Mutating a minibinder against a DUF1820 protein

The target is a DUF1820 domain-containing protein from Gammaproteobacteria: MSVMAVEEPIYRVVFVNQDKVYELYVRHVYQSDLWGFLELEGFVFGSRTELLVDPSEEKLRQQFGEVKRTYVPMHAVIRIDEVRQSGVAKISEAKGTITPFPVMPPKKST

The starting minibinder is: DVVEGLRYFARKLAGKRPELARRIAEVAERPEELERIAGEPGSPARRALLRLFEEIEEVSREGIVKPRKPREIQALAAIMAFLARLRAQ

Structure prediction before any mutation:
């Protein structure tokens, strides 16, 4: 019997938020107790030892680096893939693929 | 994709909600018609499709079908994304 490496899967999650398409790599994806939301945990980013750092990934690393868990509306999710290796996290502009607003209660409290 | 999401729910509902499961399976068998109907704003067929997708959302919200694995969650997410399209223009 060869190596039975039970590695944690990595998931590539693509979703829309505020006119932008996010592509992120995470170790855990599950349905939230908050109905209609997906929970993403365990963000995976590339090594910083490379000579050329992707500015989009570096932005996302700074945005999510201290985030333990984030919540994404399921209707905003474009796809979820189980992948063998993490790739480069990306953020780009969305063009007419966003879901309609408001989602539900008029929530603008600060 | 939405067709795989429909097939997932048809399988999960076959025992508990067999008429709903049948309706879902019939839609899943005609993916070109699904997209055509979604593109017909205000049609009776589009309203019927909207109601079907709302029934799928309800059975998931009520816990009758509980997606837990990532592939199952993607099935629900695909349904929710298509439902959002049907609710939009």
């Amino acid at each position: 019997m060869s190596v039975m490496a039970v590695e944690e899967p990595i998931y590539r999650v693509v979703f829309v938020n505020q006119d932008k398409v996010y592509e992120l790599y995470v170790r855990h994806v599950y349905q939230s107790d908050l109905w209609g939301f997906l929970e993403l945990e365990g963000f995976v980013f590339g090594s910083r030892t490379e000579l050329l750092v992707d500015p989009s990934e570096e932005k996302l690393r700074q945005q999510f680096g201290e985030v333990k868990r984030t919540y994404v509306p399921m209707h905003a999710v474009i796809r979820i893939d189980e992948v063998r290796q993490s790739g480069v996290a990306k953020i780009s502009e969305a063009k007419g693929t966003i879901t309609p607003f408001p989602v539900m209660p008029p929530k603008k409290s600060t | 994709d939405v067709v795989e999401g429909l097939r997932y729910f048809a399988r999960k509902l076959a025992g508990k909600r067999p008429e709903l499961a049948r309706r879902i399976a019939e839609v899943a068998e005609r993916p070109e018609e699904l997209e055509r109907i979604a593109g017909e704003p205000g049609s009776p067929a589009r309203r019927a499709l909207l109601r079907l997708f709302e029934e799928i959302e309800e059975v998931s919200r009520e816990g009758i079908v509980k997606p837990r694995k990532p592939r199952e969650i993607q099935a629900l997410a695909a349904i929710m994304a298509f439902l959002a399209r049907l609710r939009a223009q």

All structures and effects described here are computed predictions, not measurements.

Problem: In binder helix 5, Leu76 touches target Trp35 and Met74, and Ala81 touches target His75. What does Leu76→Glu + Ala81→Ser do?

Solution: It is predicted to destabilize the complex, so the starting design remains the incumbent, the best so far. The variant cannot be placed reliably on the target. A carboxylate may suit Trp35 and Met74 poorly, but the serine could also contribute.

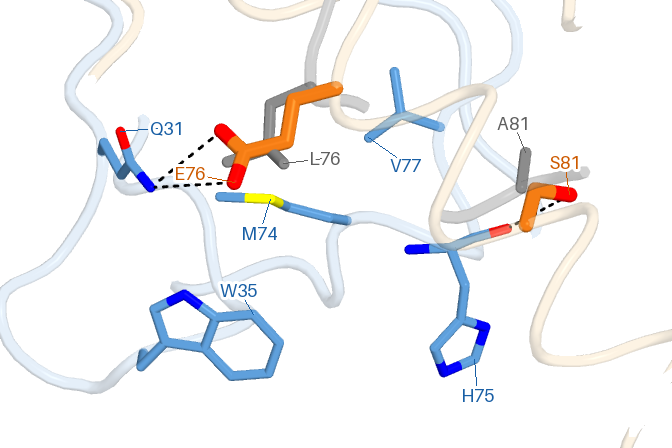
Leu76→Glu + Ala81→Ser near target Trp35, Met74 and His75, with old side chains gray, new ones orange and target residues blue. Throughout, dashed lines are the polar contacts of just the one model drawn; the text counts only contacts that most of the models share.

Problem: Binder Gln74, in helix 5, meets target Arg79 and hydrogen bonds to the target's Ile80 backbone. How does Gln74→Arg fare?

Solution: It underperforms in silico and is dropped. No dependable binding arrangement emerges. Perhaps the longer, positive side chain fits the backbone site badly or is repelled by target Arg79.

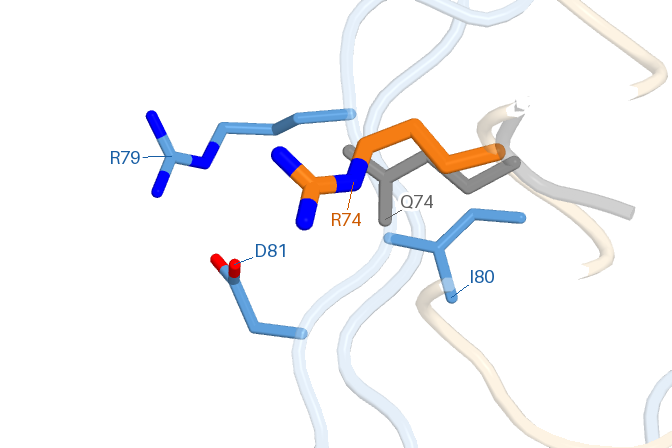
Gln74→Arg beside target Arg79, Ile80 and Asp81.

Problem: Ser60 and Arg61 of binder helix 4 both lie against target Trp35. What follows from Ser60→Trp + Arg61→Gln?

Solution: The modelled interface deteriorates, and the incumbent stays. The binder's placement becomes uncertain. A bulky indole might crowd Trp35, or glutamine might cover its ring less well than arginine; this pair cannot separate the two.

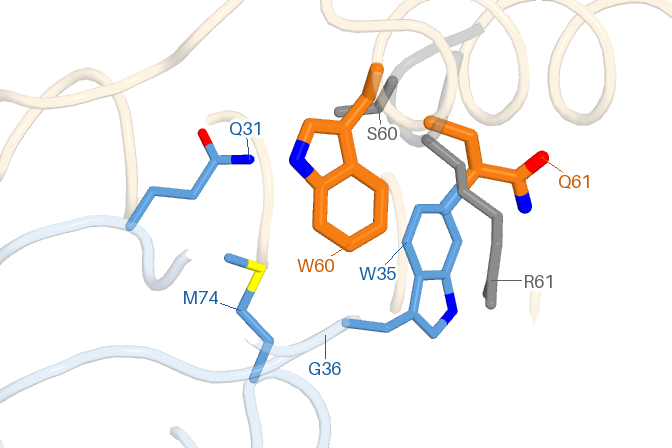
Ser60→Trp + Arg61→Gln around target Trp35 and Gly36.

Problem: Does Leu76→Ile, which keeps the side chain's size and hydrophobicity, make a difference?

Solution: It is expected to hurt, so leucine stays. The contacts with target Trp35 and Met74 can no longer be modelled reliably. Isoleucine branches nearer the backbone and favors helices less, so shape may matter here.

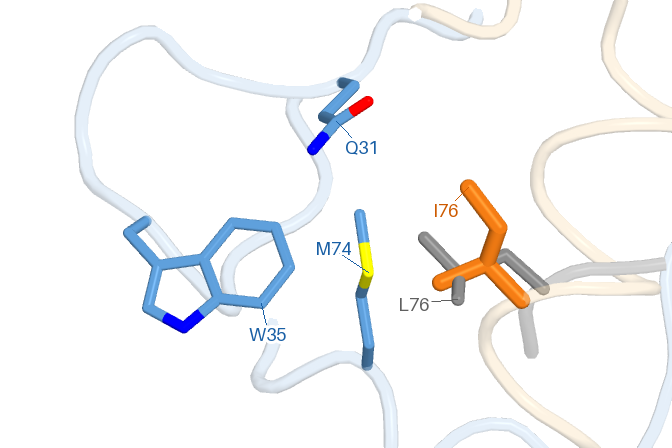
Leu76→Ile among target Gln31, Trp35 and Met74.

Problem: What happens with Asp1→Ser + Ala81→Arg, at the binder's N-terminus and in helix 5?

Solution: The pair is predicted to stabilize the complex and becomes the incumbent. Arg81 keeps alanine's contact with target His75 and also reaches target Ile78, although binder Glu57 loses touch with target Trp35. Position 1 has no consistent contact before or after, which points toward arginine's reach as the explanation, but neither mutation is tested alone.

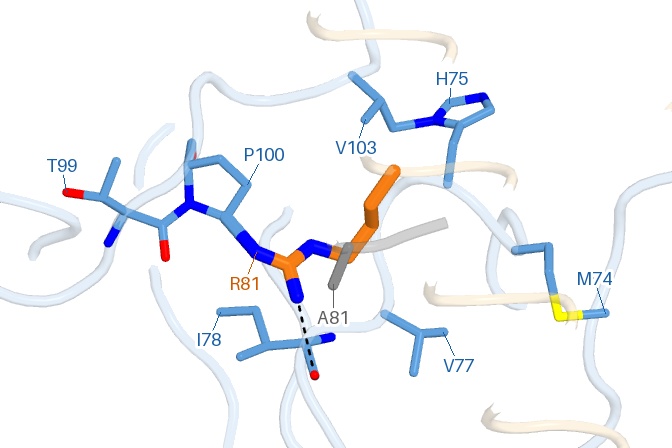
Ala81→Arg with target His75, Val77 and Ile78.

Problem: How does helix 5 respond to Gln74→Asn + Phe82→Met?

Solution: The modelled interface improves, and both mutations carry forward. The shorter Asn74 leaves target Arg79 but retains the hydrogen bond to the target's Ile80 backbone. Neither residue at 82 engages the target steadily. Elsewhere, binder Glu57 regains target Trp35 and hydrogen bonds to it, and binder Pro67 forms a backbone hydrogen bond with target Gln31. Binder Ile73 loses target Tyr30 and Gln31, and binder Leu76 loses Trp35. The helices may be settling into a better fit, with the credit belonging to the pair.

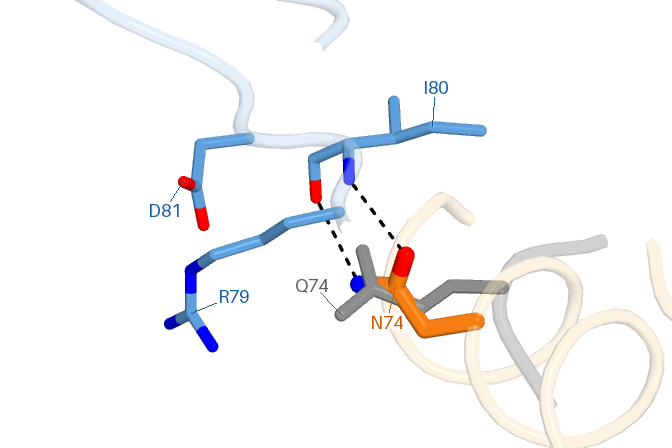
Gln74→Asn beside target Arg79, Ile80 and Asp81.

Problem: What if that small amide becomes a large aromatic, with Asn74→Trp?

Solution: The variant underperforms in silico, and asparagine remains. Tryptophan touches target Arg79 and Ile80, but the hydrogen bond moves from the backbone of Ile80 to that of Ile78, and the binder shifts. It gains contacts with target Tyr30 and Met74 while losing the bond to target Gln31. Binder Ile73 and Met80 also part from target Ile80 and His75, respectively. The ring's bulk probably forces an unfavorable trade.

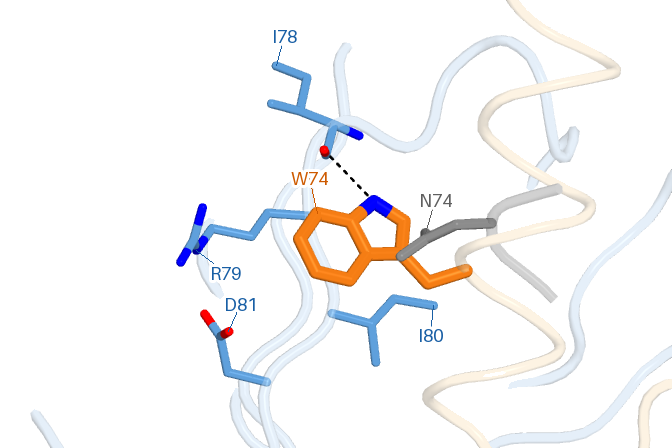
Asn74→Trp with target Ile78, Arg79 and Ile80.

Problem: Binder Leu76 now rests on target Met74, and its neighbor Ala77 on target Val77. What is the effect of Leu76→Phe + Ala77→Lys?

Solution: It is predicted to destabilize the complex severely and is discarded. No trustworthy arrangement is found. Both side chains grow and one gains a charge, so either could disrupt this nonpolar patch.

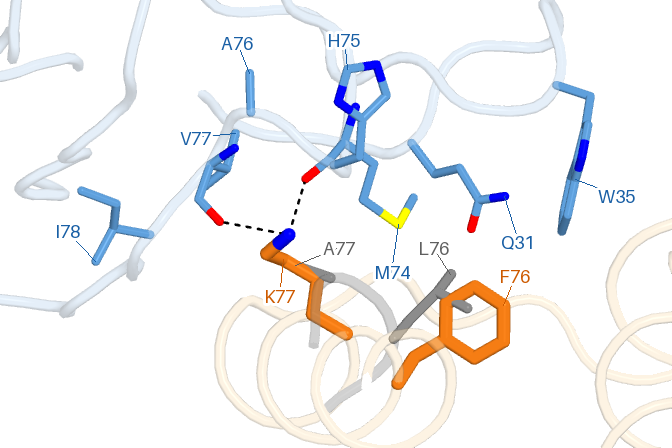
Leu76→Phe + Ala77→Lys near target Trp35, Met74 and Val77.

Problem: Binder Glu57 hydrogen bonds to target Trp35, while binder Arg81 touches target His75 and now bonds to the target's Val77 backbone. How does Glu57→Asp + Arg81→Met compare?

Solution: The modelled interface deteriorates sharply, so neither mutation is kept. The new contacts cannot be read with confidence. Aspartate may be too short to reach Trp35, and methionine's side chain cannot donate a hydrogen bond; either loss could be responsible.

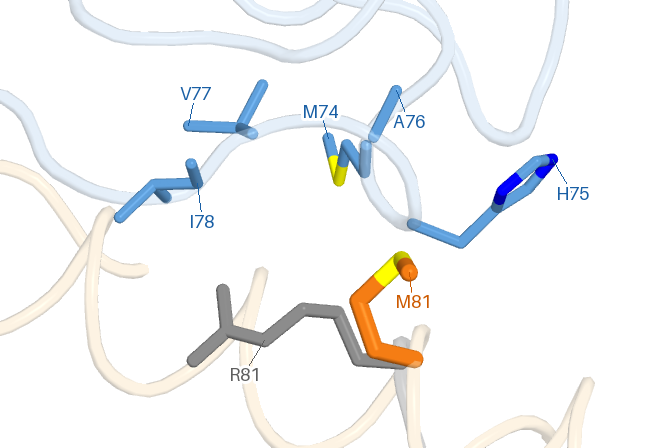
Arg81→Met, with the variant laid onto the earlier design's pose, near target His75 and Val77.

Problem: What does a small polar side chain do opposite target Met74, as in Leu76→Ser?

Solution: It is expected to hurt greatly, and the incumbent stands. The binder has no well-defined position on the target. Serine presumably offers too little nonpolar surface to replace leucine against the methionine.

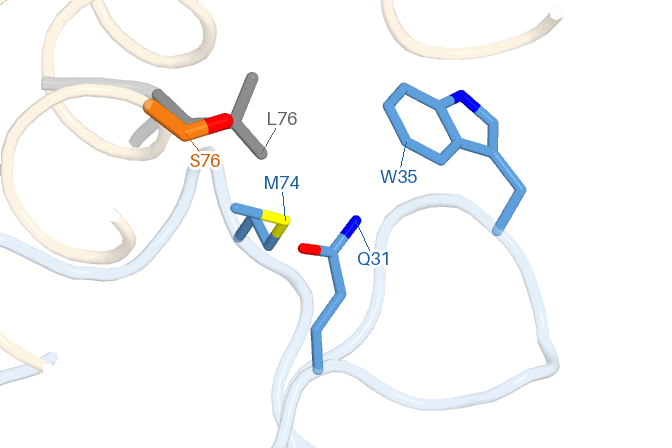
Leu76→Ser among target Gln31, Trp35 and Met74.

Problem: In helix 4, what comes of Arg61→Thr alone?

Solution: It underperforms by a wide margin in silico and is set aside. Arginine lies against target Trp35, whereas the variant yields no credible docked structure. Short, branched threonine probably cannot mimic a long cationic side chain along an aromatic ring.

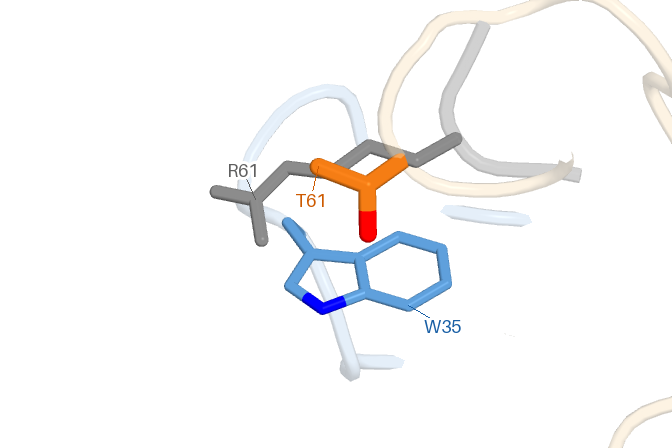
Arg61→Thr beside target Trp35.

Problem: Next to the same target tryptophan, how does Glu57→Trp perform?

Solution: Strong destabilization of the complex is predicted, so glutamate stays. Where the variant sits is unclear. Glutamate can accept a hydrogen bond from the indole NH of target Trp35; tryptophan lacks such an acceptor and adds bulk, which may explain the result.

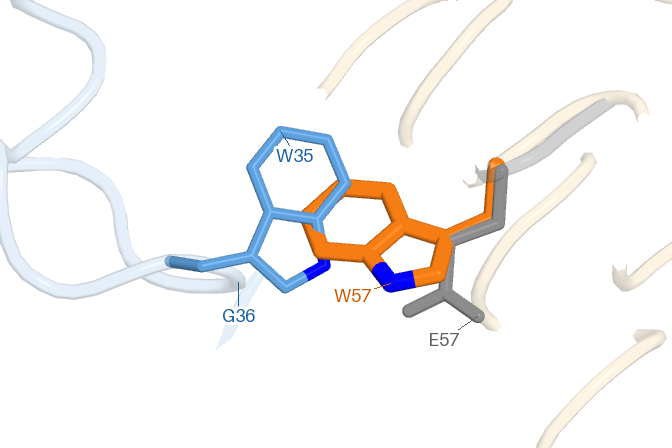
Glu57→Trp, with the variant laid onto the earlier design's pose, near target Trp35 and Gly36.

Problem: Binder Arg85, late in helix 5, makes no lasting contact with the target. Does Arg85→Phe matter?

Solution: It is expected to help and joins the incumbent. Phe85 meets Pro100 in a loop near the target's C-terminus. Binder Met82 also reaches Pro100, and binder Glu35 and Ala38 reach target Phe101. The aromatic ring seems to give this hydrophobic loop a surface to settle on.

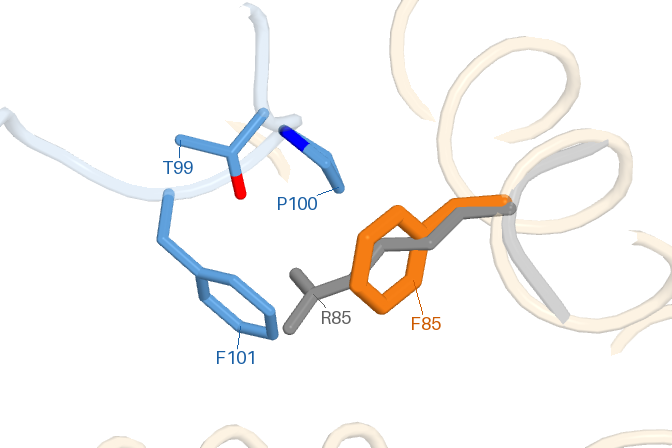
Arg85→Phe, with the old binder laid onto the new pose, near target Thr99, Pro100 and Phe101.

Problem: Leu34 and Glu35 of binder helix 3 both touch target Phe101. What about Leu34→Ile + Glu35→Leu?

Solution: The prediction is essentially unchanged, and the incumbent is retained. Neither new residue holds a steady target contact. Losing the old ones costs little, suggesting that they are peripheral.

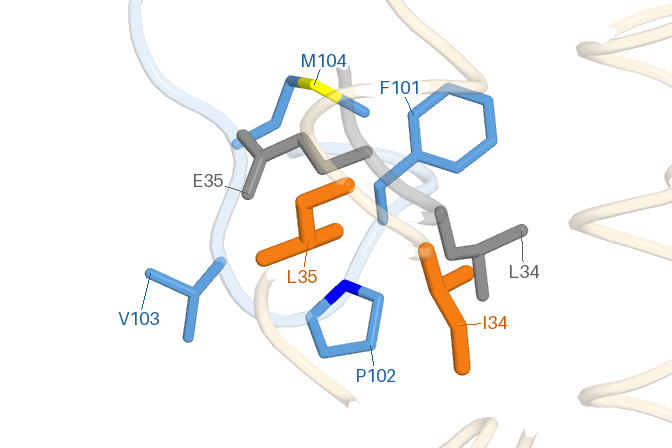
Leu34→Ile + Glu35→Leu near target Phe101, Pro102, Val103 and Met104.

Problem: How does a long, positive side chain fare opposite target Met74, with Leu76→Lys?

Solution: The modelled interface deteriorates, and leucine is kept. Lysine preserves the Met74 contact, touches target Trp35 and hydrogen bonds to target Gln31, but binder Glu57 loses its hydrogen bond to Trp35. That loss, or the cost of partly burying a charge, may outweigh the additions.

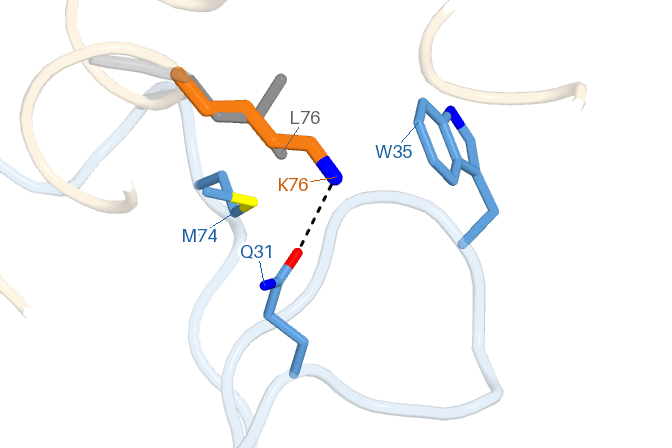
Leu76→Lys among target Gln31, Trp35 and Met74.

Problem: Ile73 of binder helix 5 sits against the target's strand residues Leu38 and Ile80. What does Ile73→Leu change?

Solution: It outperforms the incumbent in silico and replaces it. Leucine keeps both partners while the binder shifts, bringing binder Pro70 onto target Ile80 and binder Ala77 onto target Met74. The hydrogen bond from binder Pro67 to target Gln31 is lost. The different branching plausibly allows closer nonpolar packing that more than compensates.

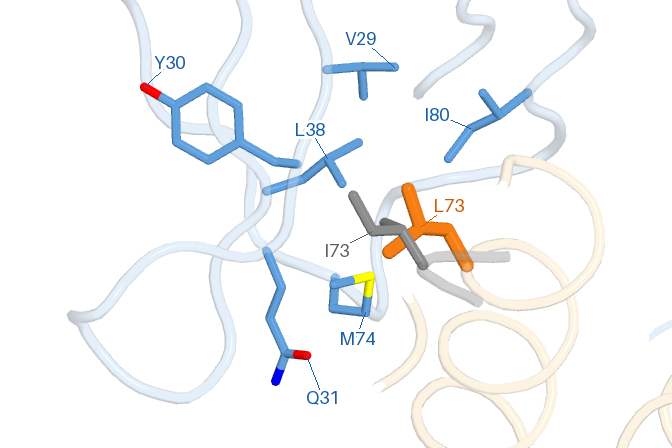
Ile73→Leu with target Gln31, Leu38, Met74 and Ile80.

That variant is the best overall and far outperforms the start in silico. It carries Asp1→Ser + Ile73→Leu + Gln74→Asn + Ala81→Arg + Phe82→Met + Arg85→Phe, giving: SVVEGLRYFARKLAGKRPELARRIAEVAERPEELERIAGEPGSPARRALLRLFEEIEEVSREGIVKPRKPRELNALAAIMRMLAFLRAQ

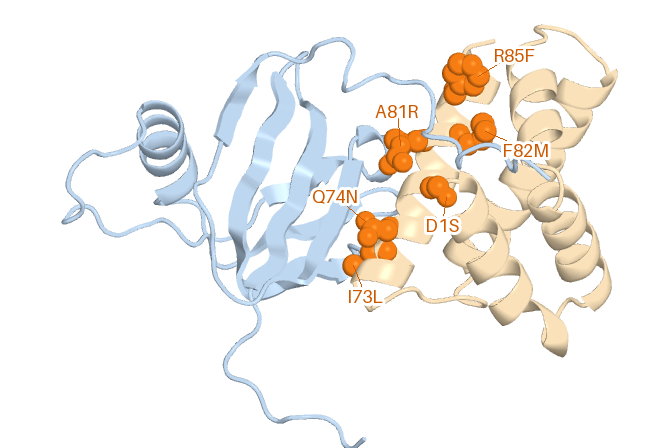
The final complex, with the target pale blue, the binder pale orange and side chains that differ from the start as orange spheres.

The predictions favor a binder whose helix 5 presents a closely fitted nonpolar face: Pro70 against target Tyr11 and Ile80, Leu73 against target Leu38 and Ile80, and Leu76, a small Ala77 and Met80 around target Met74. Beside this face they favor hydrogen bonds to the target's backbone, from a compact Asn74 to Ile80 and from a long Arg81 to Val77, though both residues arrived in paired mutations.

On helix 4, the favored arrangement surrounds target Trp35 with an acceptor at Glu57, a small Ser60 and a long, cationic Arg61. An aromatic at binder position 85 extends the interface to the target's C-terminal loop. Contacts there vary between models; in the final one, Phe85 meets target Phe101 and binder Met82 meets target Met104.

The predictions disfavor arginine or tryptophan at binder position 74, tryptophan at 57, threonine at 61, and every tested replacement of Leu76, even its isomer isoleucine.